Reading a nanobody interface on a barstar domain protein

An aspartate projects from a helix at this binding site, with acidic neighbours and a small hydrophobic patch nearby. It belongs to the target, a barstar (barnase inhibitor) domain-containing protein from Streptomyces, and the binder is a nanobody. All the structures and binding effects described here come from a prediction model, not from the bench.

Target sequence: MQTSTHSIRPLSASETVPASAKEILGTRCRTNIDLYAEWASVLGFPAWFGHNWTAFEDCLRTLADGSGPVTIVLRNAALLLEDEGPRELGVFLDILESNAFGLLLLDDSACDLGRLARRVTAAGFSLSALAEG

Starting nanobody: QVQLQESGGGLVQPGGSLRLSCAASGDISNWLRMGWYRQSPGKQRELVATILYNGYTSHVYSVKGRFTISRENAKNAWYLQMNSLKPEDTGVYYCHANPGVFSRSWGQGTQVTVSS

This is the structural model for those sequences.
Amino acid sequence: MQTSTHSIRPLSASETVPASAKEILGTRCRTNIDLYAEWASVLGFPAWFGHNWTAFEDCLRTLADGSGPVTIVLRNAALLLEDEGPRELGVFLDILESNAFGLLLLDDSACDLGRLARRVTAAGFSLSALAEG
Amino acid sequence: QVQLQESGGGLVQPGGSLRLSCAASGDISNWLRMGWYRQSPGKQRELVATILYNGYTSHVYSVKGRFTISRENAKNAWYLQMNSLKPEDTGVYYCHANPGVFSRSWGQGTQVTVSS
């Protein structure tokens, strides 16, 4: 059912984080290398994990096959890949969407989420389209 | 909208090989992701393999070691080399691309049938 219900969207002010959610810190995801390390640590990627997008996608697919749906909350979401160009952000988003991974975006600053939204648009995506899908 | 055209499908015996090609109507040099999906009878369309803008590839577990995706920018094309084919590889294979804008594109599909 992952393919029919997942979205990448802001967590609304009235929502609570699901108890089963895995929490990822945007402060540790500013570059692709930092992101690989944070996600590997939080999600338990195997020790042989290569630090690249192909290995990242392989590990995510393996996790989903073995564990079923995983809900991920990204804190300080505006910092996501902030030190990378829009193509890196685009690859990350495309991987999540293509593999039906949902991502709940949390940040204390609406201004900073607006900045993330502009970067998402520059990468060829829309947060509203991602949230609805 | 970019047009994608698959070729190379057909009927093959188990253990055989096929090479699929996807020809694009535009310059693929800076595209974000290109890939192949397949749909077996009675199943949902599933990812088979992708190649990223930087040349890195990803393959689903069931085809890893047997299938290889590659691209040829000069011909605006990418390929799927399929070796050691099994009956469960039977299906319609679609090429897919995300150039980095909202307009993802799909080919019309090419039939691959693995049968003795």
């Amino acid at each position: 059912m992952q393919t029919s219900t997942h979205s990448i969207r802001p967590l609304s002010a009235s929502e609570t984080v699901p108890a089963s959610a895995k929490e990822i810190l945007g402060t540790r995801c500013r570059t692709n290398i930092d992101l690989y390390a944070e996600w590997a640590s939080v999600l338990g990627f195997p020790a042989w994990f290569g630090h690249n997008w192909t290995a990242f996608e392989d590990c995510l697919r393996t996790l989903a096959d073995g564990s079923g749906p995983v809900t991920i909350v990204l804190r300080n979401a505006a910092l996501l890949l902030e030190d990378e160009g829009p193509r890196e952000l685009g690859v990350f988003l495309d991987i999540l969407e293509s593999n039906a991974f949902g991502l709940l975006l949390l940040d204390d600053s609406a201004c900073d989420l607006g900045r993330l939204a502009r970067r998402v648009t520059a990468a060829g995506f829309s947060l509203s389209a991602l949230a609805e899908g | 909208q970019v047009q994608l055209q698959e070729s190379g499908g057909g009927l093959v015996q188990p253990g055989g090989s096929l090479r699929l090609s996807c020809a694009a109507s535009g310059d693929i040099s800076n595209w974000l992701r290109m890939g192949w999906y397949r749909q077996s009878p009675g199943k949902q369309r599933e990812l088979v393999a992708t190649i990223l803008y930087n040349g890195y590839t990803s393959h689903v577990y069931s085809v890893k070691g047997r299938f290889t995706i590659s691209r040829e920018n000069a011909k605006n094309a990418w390929y799927l080399q399929m070796n050691s084919l099994k009956p469960e590889d039977t299906g319609v294979y679609y090429c897919h691309a995300n150039p980095g804008v909202f307009s993802r594109s799909w080919g019309q599909g090419t039939q691959v049938t693995v049968s003795s």

Numbering runs sequentially along each chain, without an antibody scheme, and our aspartate is the target's Asp94. Every replacement is in the binder, and each trial is compared with the baseline, the best design so far.

What does R33Y do in CDR1? It ranks far worse. The binder's Arg33 forms salt bridges with the target's Glu57 and Asp94, whereas the variant has no reliable pose. A neutral tyrosine presumably cannot stand in for a positive charge between acids.

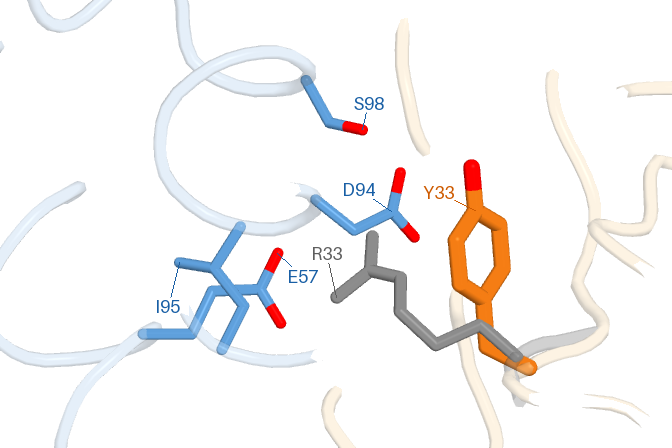
R33Y near the target's Glu57 and Asp94, with the old side chain gray, the new one orange and target residues blue. These views use one predicted model apiece and draw its polar contacts as dashes; a bond that most other predictions lack is treated as absent in the text.

How about F102Y, in CDR3? It is predicted to be harmless, ranking about level, and is not kept. The phenylalanine rests against the target's Phe125 and Ser126, while tyrosine finds no lasting partner, so that particular packing seems dispensable.

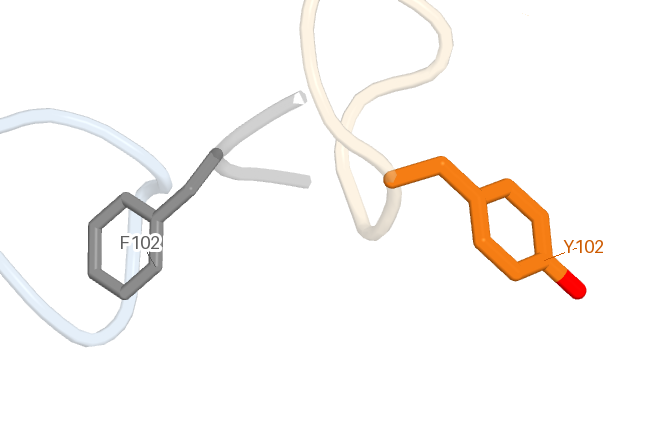
F102Y, with no target residue close enough to draw.

What follows from R104D, also in CDR3? The variant is far inferior by the score. The binder's Arg104 pairs with the target's Asp94 and Glu97, and with aspartate the model cannot place the binder confidently. Reversing the charge probably turns attraction into repulsion.

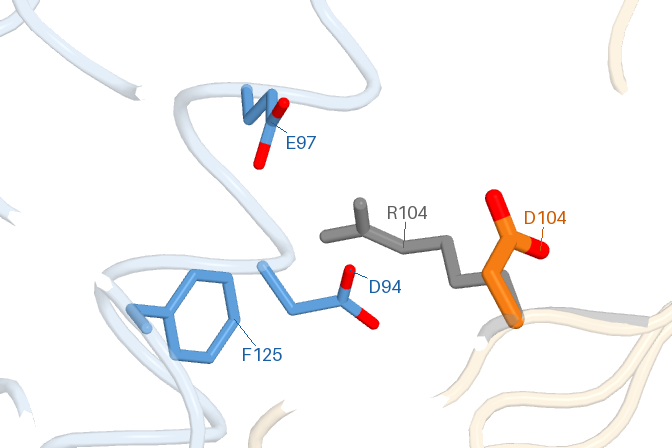
R104D beside the target's Asp94, Glu97 and Phe125.

Where does T57P, in CDR2, leave us? It ranks better and becomes the baseline. The threonine only grazes the target's Thr54 and proline holds no contact, although the binder's Val101 now meets the target's Gly124. Proline may stiffen the backbone usefully, but the local contacts do not explain the gain.

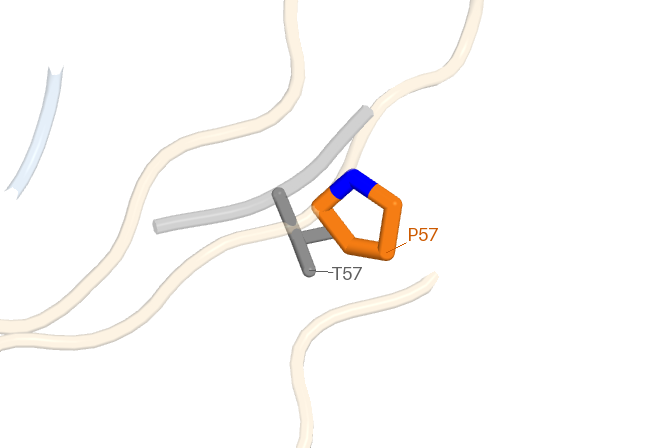
T57P, with no target residue within drawing range.

What happens with F102G? This replacement is predicted to be harmful. Packing against the target's Ser126 disappears and the binder shifts, losing hydrogen bonds from its framework residues Tyr37 and Arg45 to the target's Glu57 and Arg61. Since tyrosine was tolerated without steady contact, glycine's flexibility may be the trouble.

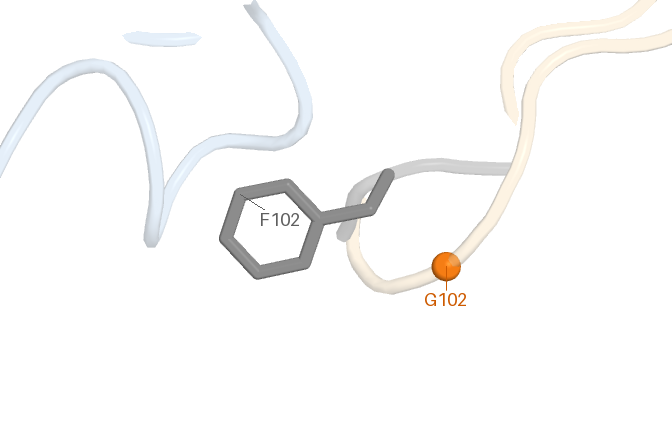
F102G, shown without any nearby target residue.

And G100Y, in the same loop? It ranks worse. Neither residue touches the target consistently. The binder's Arg33 gains a hydrogen bond to the target's Ser98, but its Arg104 loses the salt bridge to Asp94, so the bulky ring may disturb the loop indirectly.

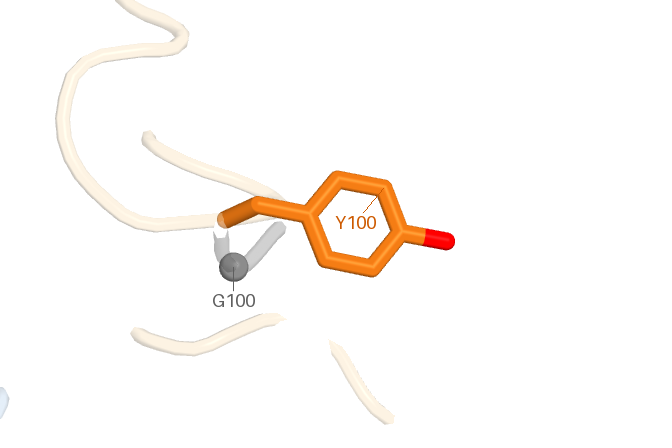
G100Y, with no target residue near enough to appear.

What comes of combining N30T in CDR1, N54Q in CDR2 and R104D? The set is far inferior by the score. In the baseline, the binder's Asn30 makes a backbone hydrogen bond to the target's Arg87, its Asn54 brushes Glu88, and its Arg104 binds Asp94, Glu97 and Ser98. No dependable pose remains, and this trial alone cannot divide the blame.

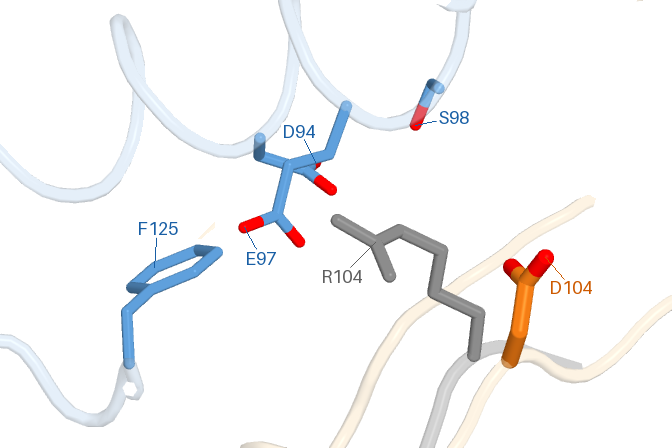
R104D among the target's Asp94, Glu97, Ser98 and Phe125.

How does R104D fare by itself on this baseline? It ranks far worse. The arginine's salt bridges give way to a carboxylate close to the target's Asp94, a likely source of repulsion. This replacement alone could therefore account for the previous result.

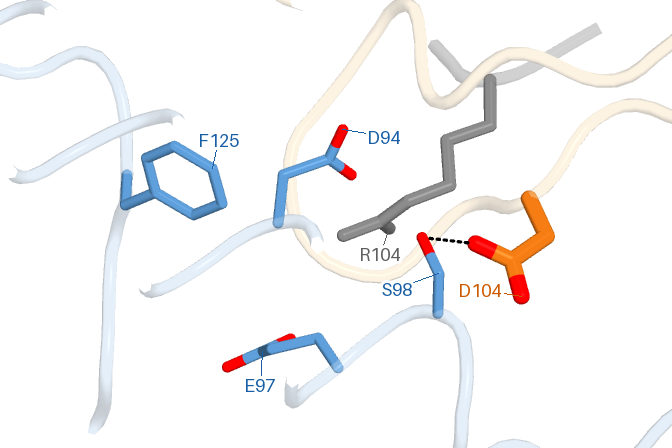
R104D facing the target's Asp94, Glu97 and Ser98.

What about F102E? It is predicted to be very harmful. Contact with the target's Ser126 goes, the binder moves, and its hydrogen bonds to the target's Glu57, Arg61 and Arg87 are lost. Extra negative charge may be unwelcome so near an acidic surface.

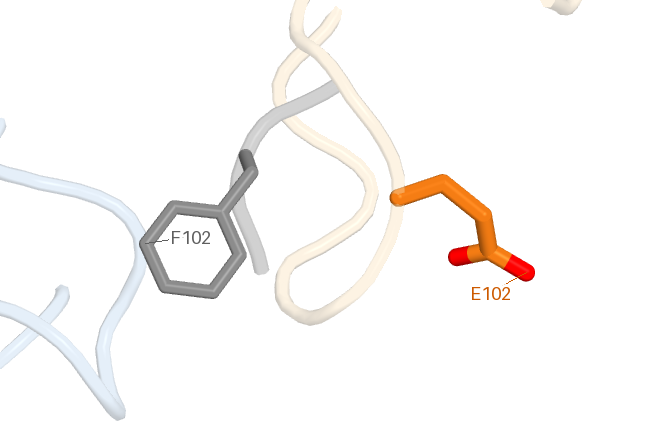
F102E, with no target residue in the view.

What is the effect of V101G, in CDR3? The variant is superior by the score and is carried forward. Valine packs against the target's Gly124, while glycine only skims Gly124 and Phe125. The binder's Arg104 now also leans on the target's Ser98, suggesting that a smaller residue lets the loop settle.

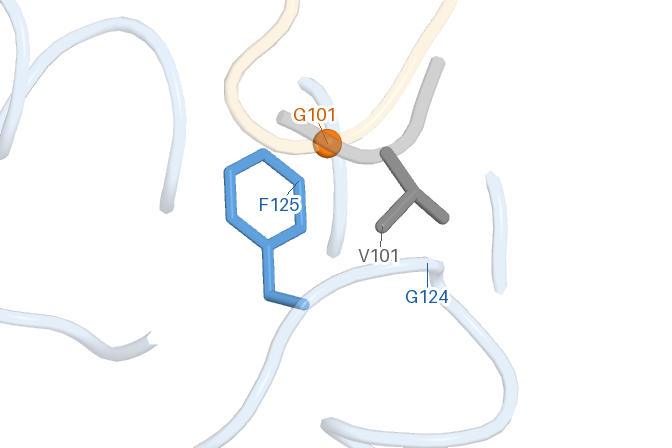
V101G next to the target's Gly124 and Phe125.

How do N30T, F102S and R104D behave together? They rank worse. The binder's Thr30 retains the backbone bond to the target's Arg87, and its Ser102 trades packing on Phe125 for a hydrogen bond to Glu97. Its Asp104, however, sits near the target's Asp94. The drop is milder than in earlier R104D trials, though the baseline also differs.

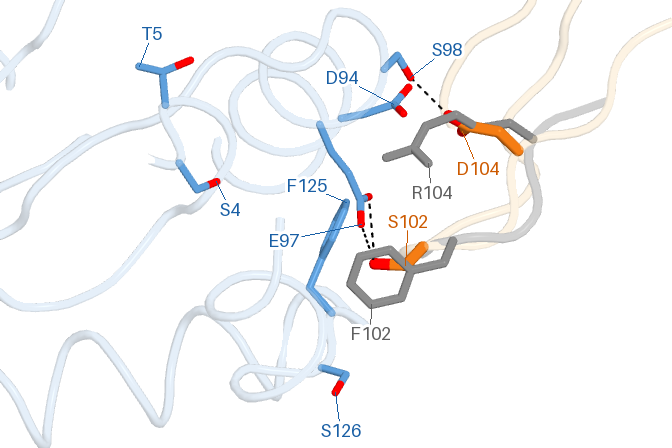
F102S and R104D near the target's Asp94, Glu97, Ser98 and Phe125.

What does Y53M do in CDR2? It is predicted to be strongly harmful. The tyrosine lies against the target's Arg87 and Val91 and hydrogen-bonds to Glu88. Methionine hardly reaches Arg87, and the pose slips, breaking framework contacts. A flexible chain apparently cannot replace the flat ring and its hydroxyl.

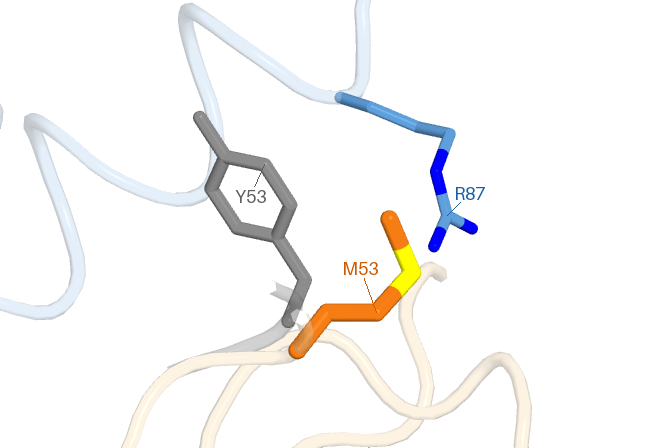
Y53M beside the target's Arg87.

Now take L32M in CDR1 with L52I and S58Y in CDR2: how do they compare? They are inferior by the score. The binder's Met32 keeps the target's Gly90 and Val91 but exchanges Arg87 for Asp94 and Phe125. Its Ile52 holds Val91 but loses Trp53, and its Tyr58 packs on Thr54 where serine made a hydrogen bond. Any of these could carry the cost.

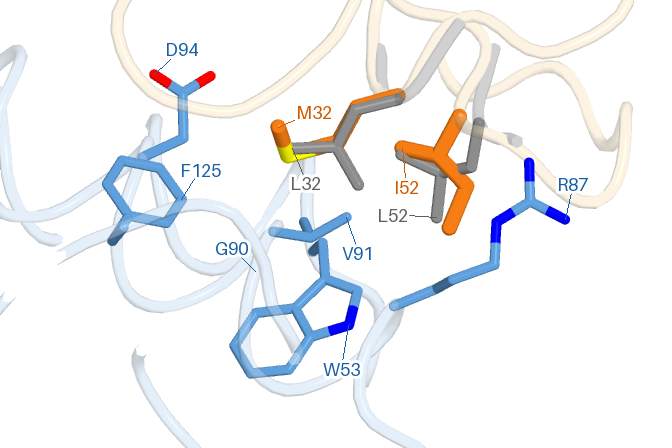
L32M and L52I around the target's Trp53, Arg87, Gly90 and Val91.

What happens when R33Y joins N98D and F102I in CDR3? The combination ranks far worse. With no trustworthy pose, we can no longer count on the binder's Arg33 salt bridges, its Asn98 hydrogen bond to the target's Asp94, or its Phe102 packing. Removing a positive charge and adding a negative one near Asp94 is a plausible cause.

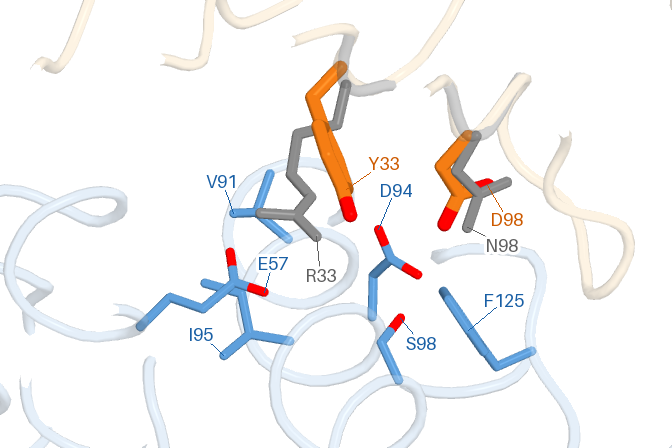
R33Y and N98D near the target's Glu57, Asp94 and Ser98.

What of Y56G in CDR2, with F102W and R104E? Together they are predicted to be very harmful. The binder's Gly56 swaps packing on the target's Asn52 for a backbone bond to Thr54, and its Trp102 covers Glu97 and Phe125. Its Glu104 finds no stable partner, and the pose shifts. This fits the other acidic replacements at 104, without isolating the cause.

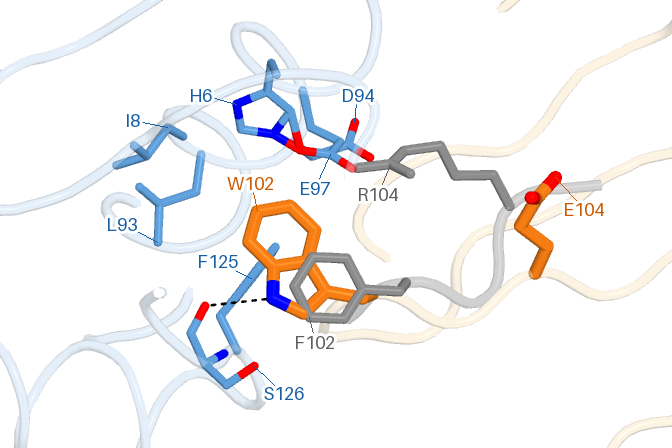
F102W and R104E by the target's Asp94, Glu97 and Phe125.

How does the design respond to S58G, N98T and F102S? It ranks better, and all three enter the baseline. The binder's Gly58 gives up a hydrogen bond to the target's Thr54, its Thr98 preserves the one to Asp94, and its Ser102 leaves Phe125 to bond with Glu97. In the framework, the binder's Tyr61 gains a backbone bond to the target's Asp58. Small, neutral residues seem to suit these positions, but the credit belongs to the set.

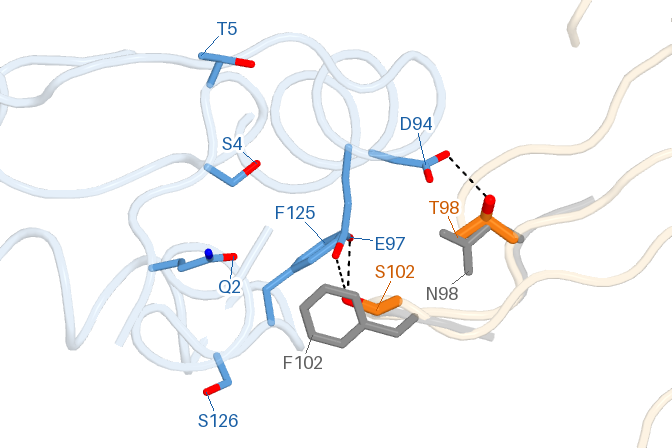
F102S and N98T near the target's Asp94, Glu97 and Phe125.

What do L52N, Y53F and G58D do to CDR2? The result is inferior by the score. The binder's Asn52 loses the target's Trp53, and its Phe53 keeps the ring packing but lacks the hydroxyl that bonds to Glu88. Its Asp58 gains a hydrogen bond to the target's Asn52, which apparently does not offset those losses.

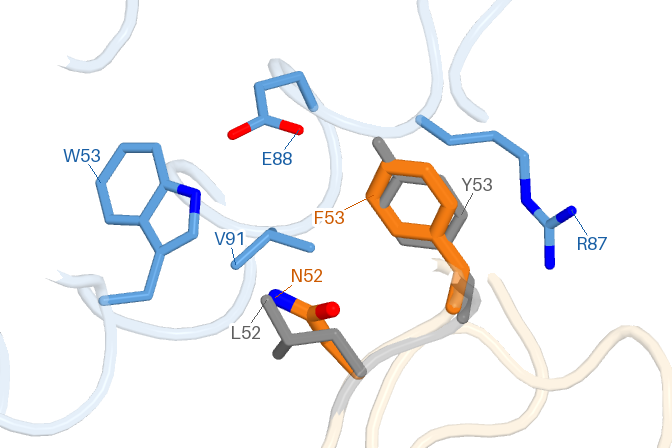
Y53F and L52N against the target's Trp53, Arg87, Glu88 and Val91.

The best design overall carries T57P, S58G, N98T, V101G and F102S. It ranks far better than the start, and its interface is predicted with confidence.

Final nanobody: QVQLQESGGGLVQPGGSLRLSCAASGDISNWLRMGWYRQSPGKQRELVATILYNGYPGHVYSVKGRFTISRENAKNAWYLQMNSLKPEDTGVYYCHATPGGSSRSWGQGTQVTVSS

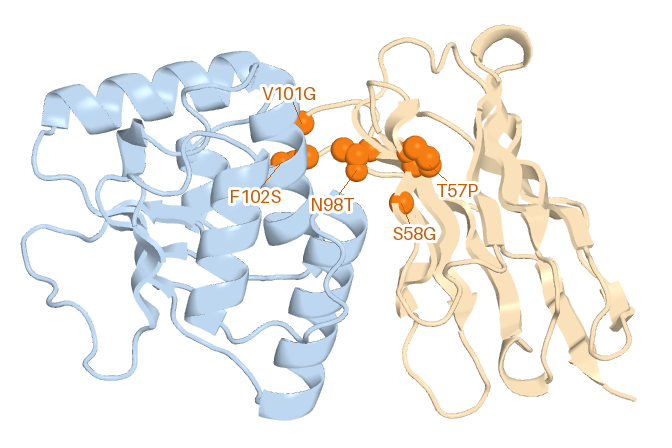
The final complex, with the target pale blue, the binder pale orange and side chains that differ from the start as orange spheres.

So what does this target want? Above all, the predictions favor positive charge around its Asp94, with the binder's Arg33 bridging Glu57 and Asp94 and its Arg104 bridging Asp94 and Glu97. Small polar residues at binder positions 98 and 102 add hydrogen bonds to those acids. The target's Val91 patch is best served by the binder's Tyr53, which also bonds to Glu88, and by its leucines at 32 and 52, though these were only replaced in groups.

The predictions also favor proline at binder position 57, glycine at 100 and 101, and a pose in which framework Tyr37 and Arg45 hold the target's Glu57 and Arg61. They argue against acids at binder positions 102 and 104, glycine at 102, and giving up either Arg33 or Tyr53.